The target was the terminase small subunit from Morganellaceae.

Target sequence: AQTDTQESAQPFNLSNYGLNDMQVRFVEEYLIDLNRTAAYRRAGYKGEGNTAYVNASRLLRNAKVSRAIRDALGERSRRVKITQD

Starting binder sequence: NNKYNKTELYEAIKKLKKLGKYDMKGPFDRLKSLAKEVRSDDKELESDFDDTVDMLEYLLEDIEANDEGEDEQEIKDVLDNILDILDRLQAQ

Folding the sequences together gives this model.
């Protein structure tokens, strides 16, 4: 079996980064596949193309968003290394 | 084209560009209200406009948590993007 729903979904906690609701959604979506434009749309924005890329890039440049993403990816990487058997 | 007040939209954006970030909430609410009436045959451009106005809203919700100047530069950049999209909407 296996349904490791991979809850790592937990508990890296974005609430400590001072993000507003849409920034939180963007970060959560970005962490799925590291694709800024896809994350932008999954977070609820409807634009596409160059505007989506520019706006997603703007979200990524925000210092709080960037830090949250960097910390989340670091935590993910540490978990993989530490828990490998 | 569509019935929305182009002059008031440009004036609202220009006003926001002159204000400090802590004074933008009321004028932004007016921009948001005006922006809801924008319609275009180019639905992608219309969505781009709506998205970018929403981007400004989220940045403004963020300013109380941050005293650094990066937020102000991002706000100015978003306002310029809104103007650019509005110019493209007017070119239809």
């Amino acid at each position: 079996a296996q349904t490791d729903t991979q809850e790592s979904a937990q508990p890296f906690n974005l609430s400590n980064y001072g993000l507003n609701d849409m920034q939180v959604r963007f970060v959560e979506e970005y962490l799925i596949d590291l694709n800024r434009t896809a994350a932008y749309r999954r977070a609820g924005y409807k634009g596409e193309g160059n505007t989506a890329y520019v706006n997603a890039s703007r979200l990524l440049r925000n210092a709080k968003v960037s830090r949250a993403i960097r910390d989340a990816l670091g935590e993910r990487s540490r978990r993989v290394k530490i828990t490998q058997d | 084209n569509n019935k929305y007040n182009k002059t008031e939209l440009y004036e609202a954006i220009k006003k926001l560009k002159k204000l400090g970030k802590y004074d933008m909430k009321g004028p932004f609410d007016r921009l948001k209200s005006l922006a809801k009436e924008v319609r275009s045959d180019d639905k992608e451009l219309e969505s781009d406009f709506d998205d970018t106005v929403d981007m400004l809203e989220y940045l403004l919700e963020d300013i109380e948590a941050n005293d650094e100047g990066e937020d102000e530069q991002e706000i100015k950049d978003v306002l310029d993007n809104i103007l650019d999209i509005l110019d493209r909407l007017q070119a239809q």

All structures and outcomes here were computed, and none was tested by experiment.

The first trial made two substitutions in the binder, Asp51 to Gln in helix 3 and Asp77 to Trp in helix 4. Asp51 had rested against the target's Tyr40 and Tyr45 and hydrogen bonded to Tyr40 and the backbone of Lys46 and Gly47, while Asp77 only grazed the target's Arg58. By the model, the variant was far less likely to bind. It had no reliable placement on the target. Disruption of the bonds around Asp51 was a plausible cause, but the bulky tryptophan could also have contributed.

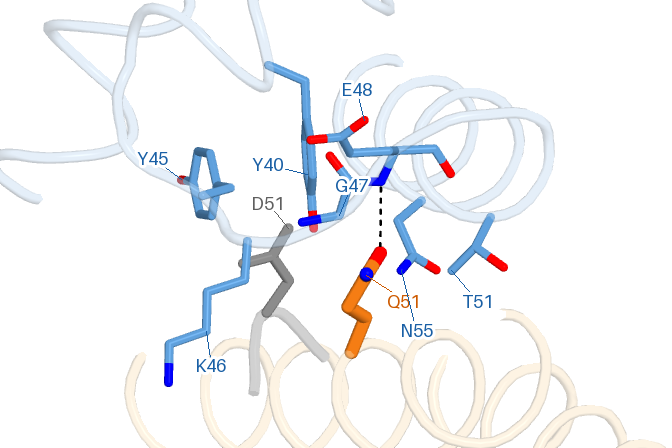
Binder Asp51 to Gln near target Tyr40, Tyr45, Lys46 and Gly47, with the old side chain gray, the new one orange and target residues blue. Each close-up shows one of several predicted models, with close polar atoms joined by dashes; the text follows the consensus of the predictions, so the two can differ.

The second trial changed the binder's Asn81 to Asp, in helix 4, where the amide had just brushed the target's Val54 and Arg58. Predicted affinity rose, and this design became the running best. The aspartate formed a salt bridge with that arginine, so adding a negative charge with almost no change in shape probably turned a glancing contact into a useful one.

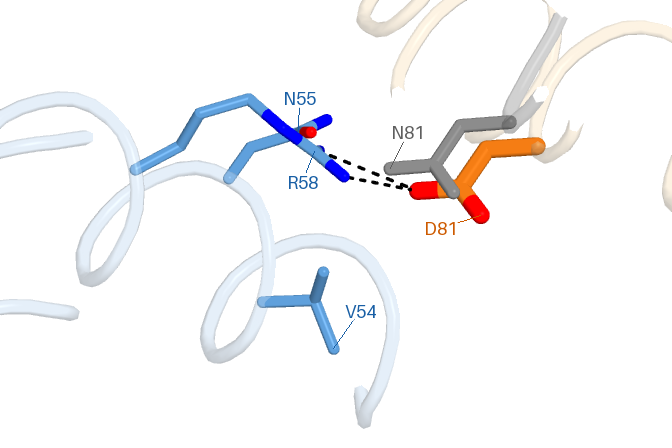
Binder Asn81 to Asp, with target Val54, Asn55 and Arg58.

Next came the binder's Asp77 to Glu, at a position that had hardly met the target's Arg58. The prediction was essentially unchanged, and Asp77 stayed. The longer acid only skimmed the target's Arg58 and Arg61, suggesting that a nearby charge added little unless it paired up.

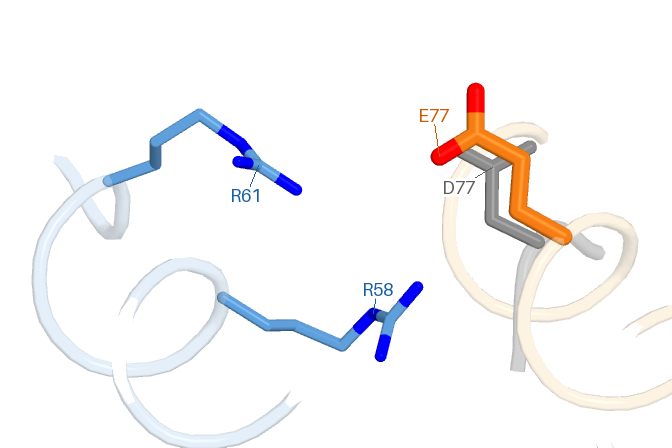
Binder Asp77 to Glu, with target Arg58 and Arg61.

The fourth trial took the binder's Asp62 to Tyr, replacing a helix 3 residue that made a salt bridge with the target's Lys64. This was predicted to destabilize the complex severely. No trustworthy binding arrangement emerged, perhaps because a large neutral ring could neither pair with the lysine as an acid did nor fit the same space.

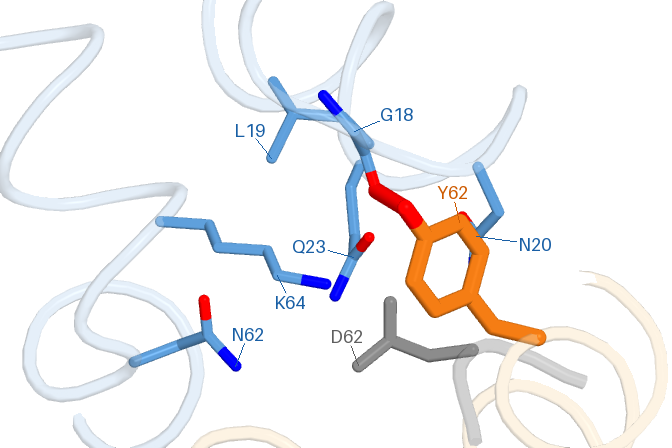
Binder Asp62 to Tyr, with target residues including Gln23, Asn62 and Lys64.

One turn back along that helix, the binder's Tyr58 had packed against the target's Met22, with a backbone hydrogen bond to Asn20. Changing Tyr58 to His came out behind in the prediction. Histidine lay against the target's Met22 and Tyr45 and hydrogen bonded to the latter, but the bond to Asn20 was gone. The new contacts apparently did not make up for it.

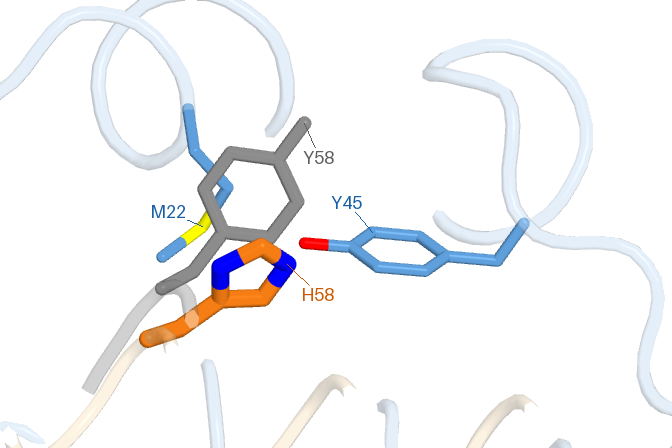
Binder Tyr58 to His, with target Met22 and Tyr45.

The sixth trial changed the binder's Glu74 to Tyr. This helix 4 glutamate had leaned on the target's Arg58 and formed salt bridges with both Arg58 and Arg61. Predicted affinity fell sharply. Tyrosine still packed against the target's Arg58, but the salt bridges vanished, which suggested that charge mattered more here than surface contact.

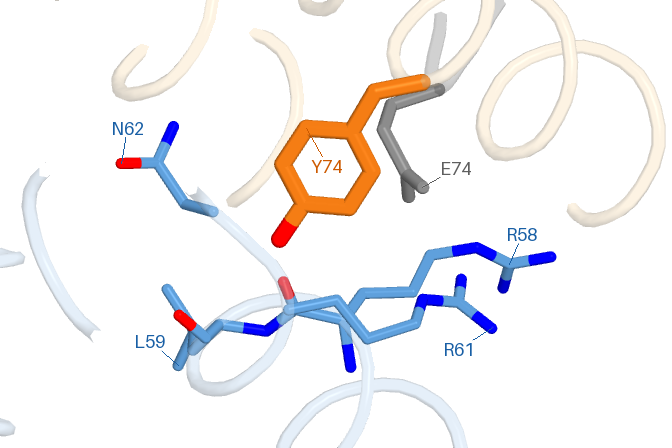
Binder Glu74 to Tyr, with target Arg58, Leu59, Arg61 and Asn62.

The seventh trial combined Glu70 to Tyr, in a binder loop with no consistent target contact, and Val78 to Thr, in helix 4, where valine had rested on the target's Arg58. The pair was predicted to strengthen binding, and both were carried forward. Threonine kept the packing and added a hydrogen bond to the arginine, while Tyr70 found no steady partner at this stage. Elsewhere, the binder's Ser47 settled against the target's Lys46. The new hydroxyl at 78 offered a likely explanation, although neither substitution was tried alone.

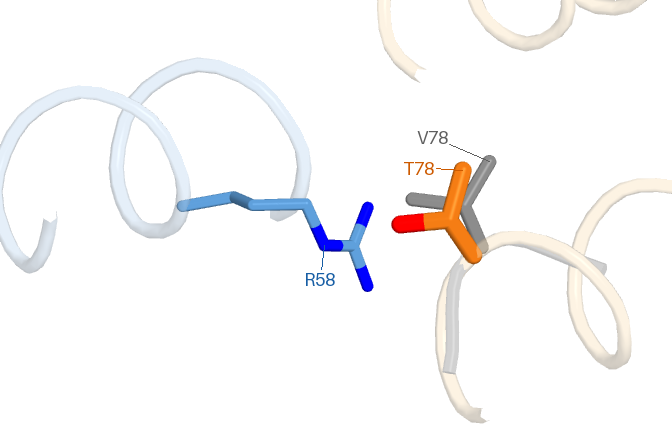
Binder Val78 to Thr, with target Arg58.

The eighth trial changed the binder's Tyr58 to Asn. In the running best, the tyrosine lay against the target's Asn20 and Met22 and bonded to Asn20 through the backbone. The model rated the variant more likely to bind, and it became the running best. Asparagine hydrogen bonded to Asn20 but gave up the packing, and the binder's Asp62 lost a bond to the target's Gln23. Given the histidine result, a polar link to Asn20 seemed more valuable than a ring, though the contacts did not fully explain the gain.

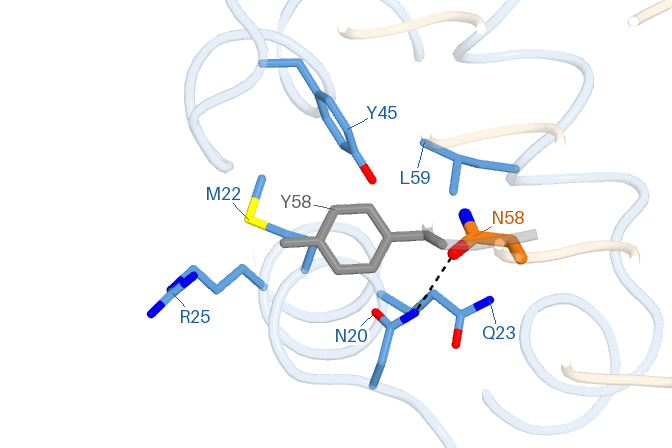
Binder Tyr58 to Asn, with target residues including Asn20, Met22 and Gln23.

Then the binder's Ser47, which sat in helix 3 against the target's Lys46, was changed to Glu. The design came out far behind in the prediction. The model could not place it with confidence. Despite the neighboring lysine, glutamate may have been too large for this spot, or been repelled by the target's Glu48.

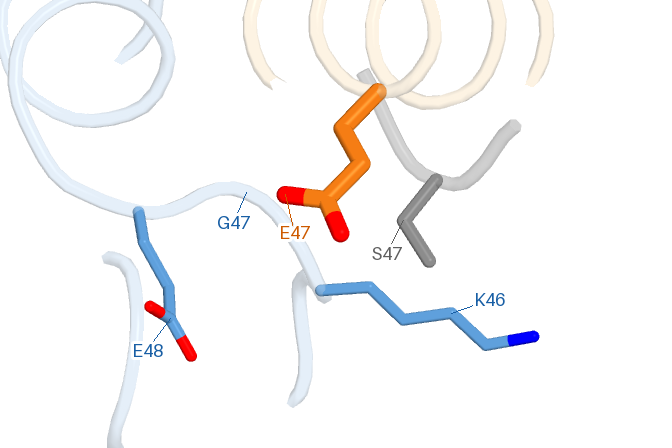
Binder Ser47 to Glu, with target Lys46, Gly47 and Glu48.

The tenth trial changed the binder's Asp62 to Glu. The aspartate had hydrogen bonded to the target's Asn62 and paired with Lys64. The substitution was predicted to weaken binding greatly. As with tyrosine, no dependable complex formed. Since the charge was preserved, the short reach of aspartate probably mattered too.

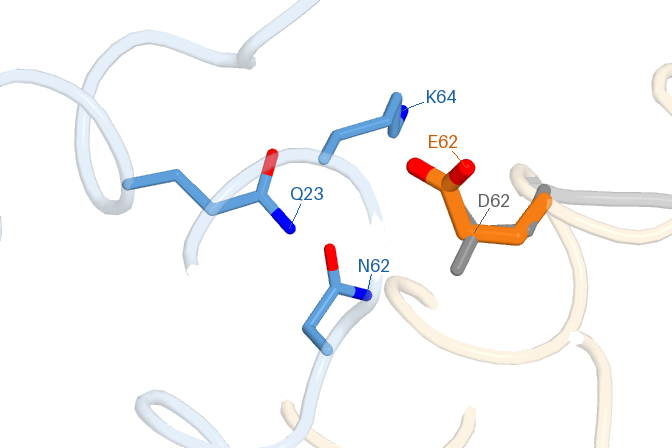
Binder Asp62 to Glu, laid onto the earlier design's pose, with target Gln23, Asn62 and Lys64.

The eleventh trial paired the binder's Asp51 to Gly with Glu74 to Asp. Asp51 had been bonded to the target's Tyr40 and the backbone of Lys46 and Gly47, and Glu74 to its Arg58 and Arg61. Predicted affinity fell, and neither was kept. Glycine made only faint contact, and the shorter acid at 74 retained just the bridge to Arg61. The binder's Ser47 traded its packing on the target's Lys46 for a bond to the Gly47 backbone, and binder Asp62 regained target Gln23. These shifts may have softened the loss, which could not be assigned to either substitution alone.

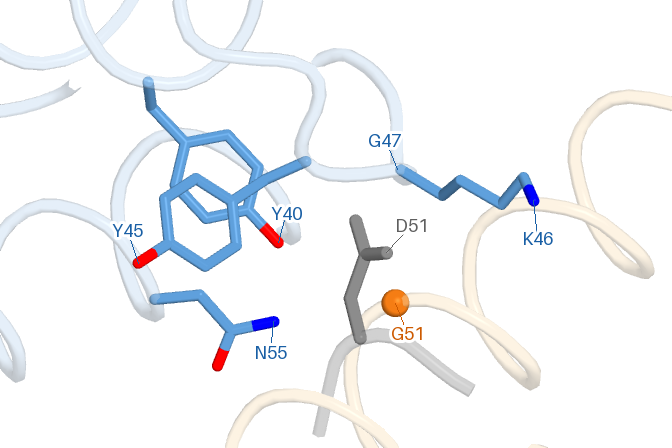
Binder Asp51 to Gly, with target Tyr40, Tyr45, Lys46, Gly47 and Asn55.

The twelfth trial took the binder's Thr78 to Ile, where threonine both touched and hydrogen bonded to the target's Arg58. The complex was predicted to be much less stable. Isoleucine kept the packing but could not make the bond. It was also larger than the earlier valine, so the site appeared to prefer a small polar group.

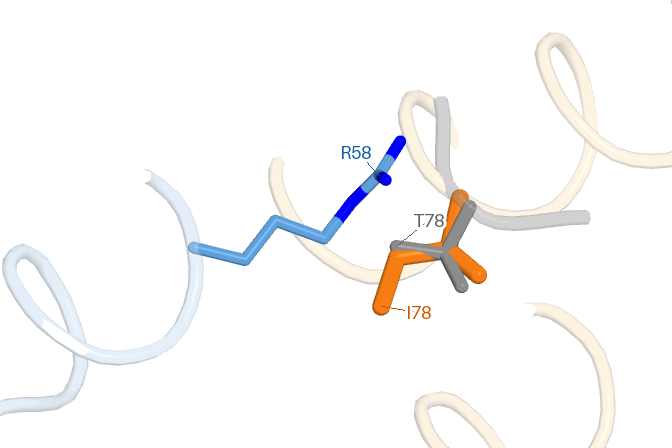
Binder Thr78 to Ile, with target Arg58.

The binder's Met55, in helix 3, nestled among the target's Tyr45, Asn55, Arg58 and Leu59. With Met55 changed to Phe, the design was much less likely to bind, according to the model. Its position on the target became uncertain. A rigid ring presumably could not follow a hollow that the flexible methionine had filled.

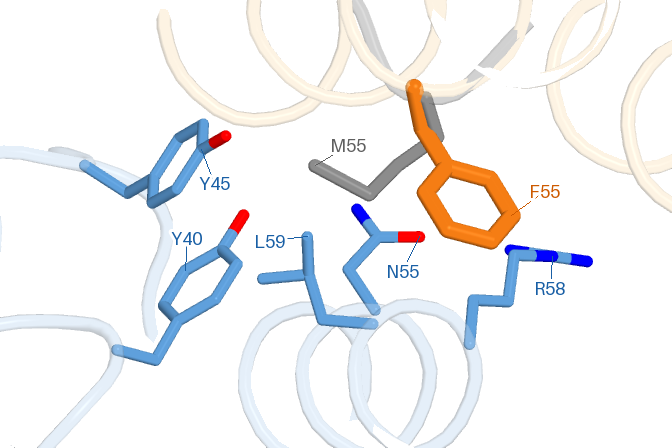
Binder Met55 to Phe, laid onto the earlier design's pose, with target Tyr40, Tyr45, Asn55, Arg58 and Leu59.

The fourteenth trial changed the binder's Asp51 to Asn, again at the residue bonded to the target's Tyr40 and the backbone of Lys46 and Gly47. Predicted affinity dropped steeply. No convincing complex was found, although the side chain's shape had hardly changed. Backbone NH groups need acceptors, and an amide replaces one of aspartate's accepting oxygens with a donor. That could also have applied to glutamine, whereas glycine, in its milder double substitution, simply left the space empty.

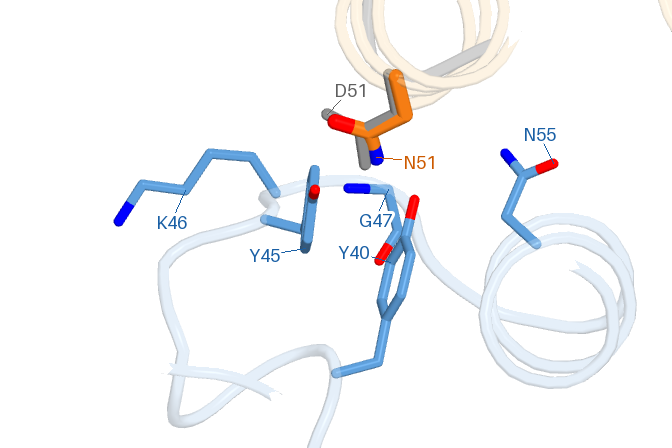
Binder Asp51 to Asn, laid onto the earlier design's pose, with target Tyr40, Tyr45, Lys46, Gly47 and Asn55.

The next trial changed the binder's Asn58 to Glu, where asparagine had hydrogen bonded to the target's Asn20. This design came out ahead in the prediction and became the running best. Glutamate bonded to both Asn20 and Gln23 and packed against Met22, its extra length probably allowing polar and nonpolar contacts at once. The binder's Glu61 lost a bond to the target's Asn20, but binder Leu59, Asp62 and Asn66 gained contacts with target Arg58, Gln23 and Lys64, respectively.

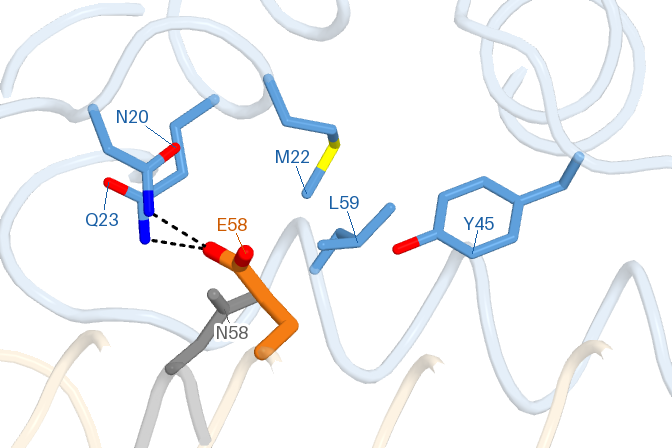
Binder Asn58 to Glu, with target residues including Asn20, Met22 and Gln23.

The sixteenth trial changed the binder's Met55 to His, in the hollow lined by the target's Tyr45, Asn55, Arg58 and Leu59. Binding was predicted to weaken drastically. The variant had no reliable placement, and together with phenylalanine it suggested that rings, polar or not, suited this site poorly.

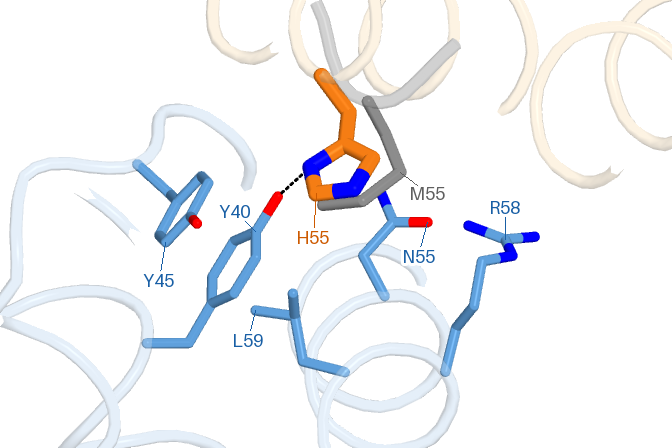
Binder Met55 to His, with target Tyr40, Tyr45, Asn55, Arg58 and Leu59.

The best design overall came from the fifteenth trial and carried Tyr58 to Glu, Glu70 to Tyr, Val78 to Thr and Asn81 to Asp. It was far more likely to bind than the start, by the model, and its interface was confidently predicted. In this complex the binder's Tyr70 did reach the target, packing on Arg58 and Asn62 and bonding to the Arg58 backbone.

Final binder sequence: NNKYNKTELYEAIKKLKKLGKYDMKGPFDRLKSLAKEVRSDDKELESDFDDTVDMLEELLEDIEANDEGYDEQEIKDTLDDILDILDRLQAQ

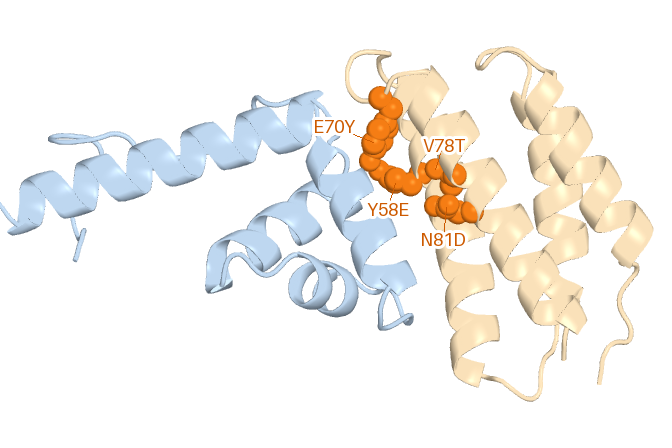
The whole final complex, with the target pale blue, the binder pale orange and the side chains that differ from the start as orange spheres.

For this target, the predictions favored a flexible hydrophobic side chain surrounded by precisely placed acids. On binder helix 3, that meant Met55 in the hollow by target Tyr45 and Leu59, Asp51 facing target Tyr40 and the Lys46 and Gly47 backbone, Asp62 beside target Asn62 and Lys64, and Glu58 reaching target Asn20 and Gln23. On helix 4, they favored Glu74 between the target's Arg58 and Arg61, with Thr78 and Asp81 also engaging that Arg58. They disfavored rings at binder positions 55, 62 and 74, glutamate in place of Ser47, and a larger hydrophobic group at 78. Even conservative substitutions, an amide at 51 or a longer acid at 62, were predicted to be very costly.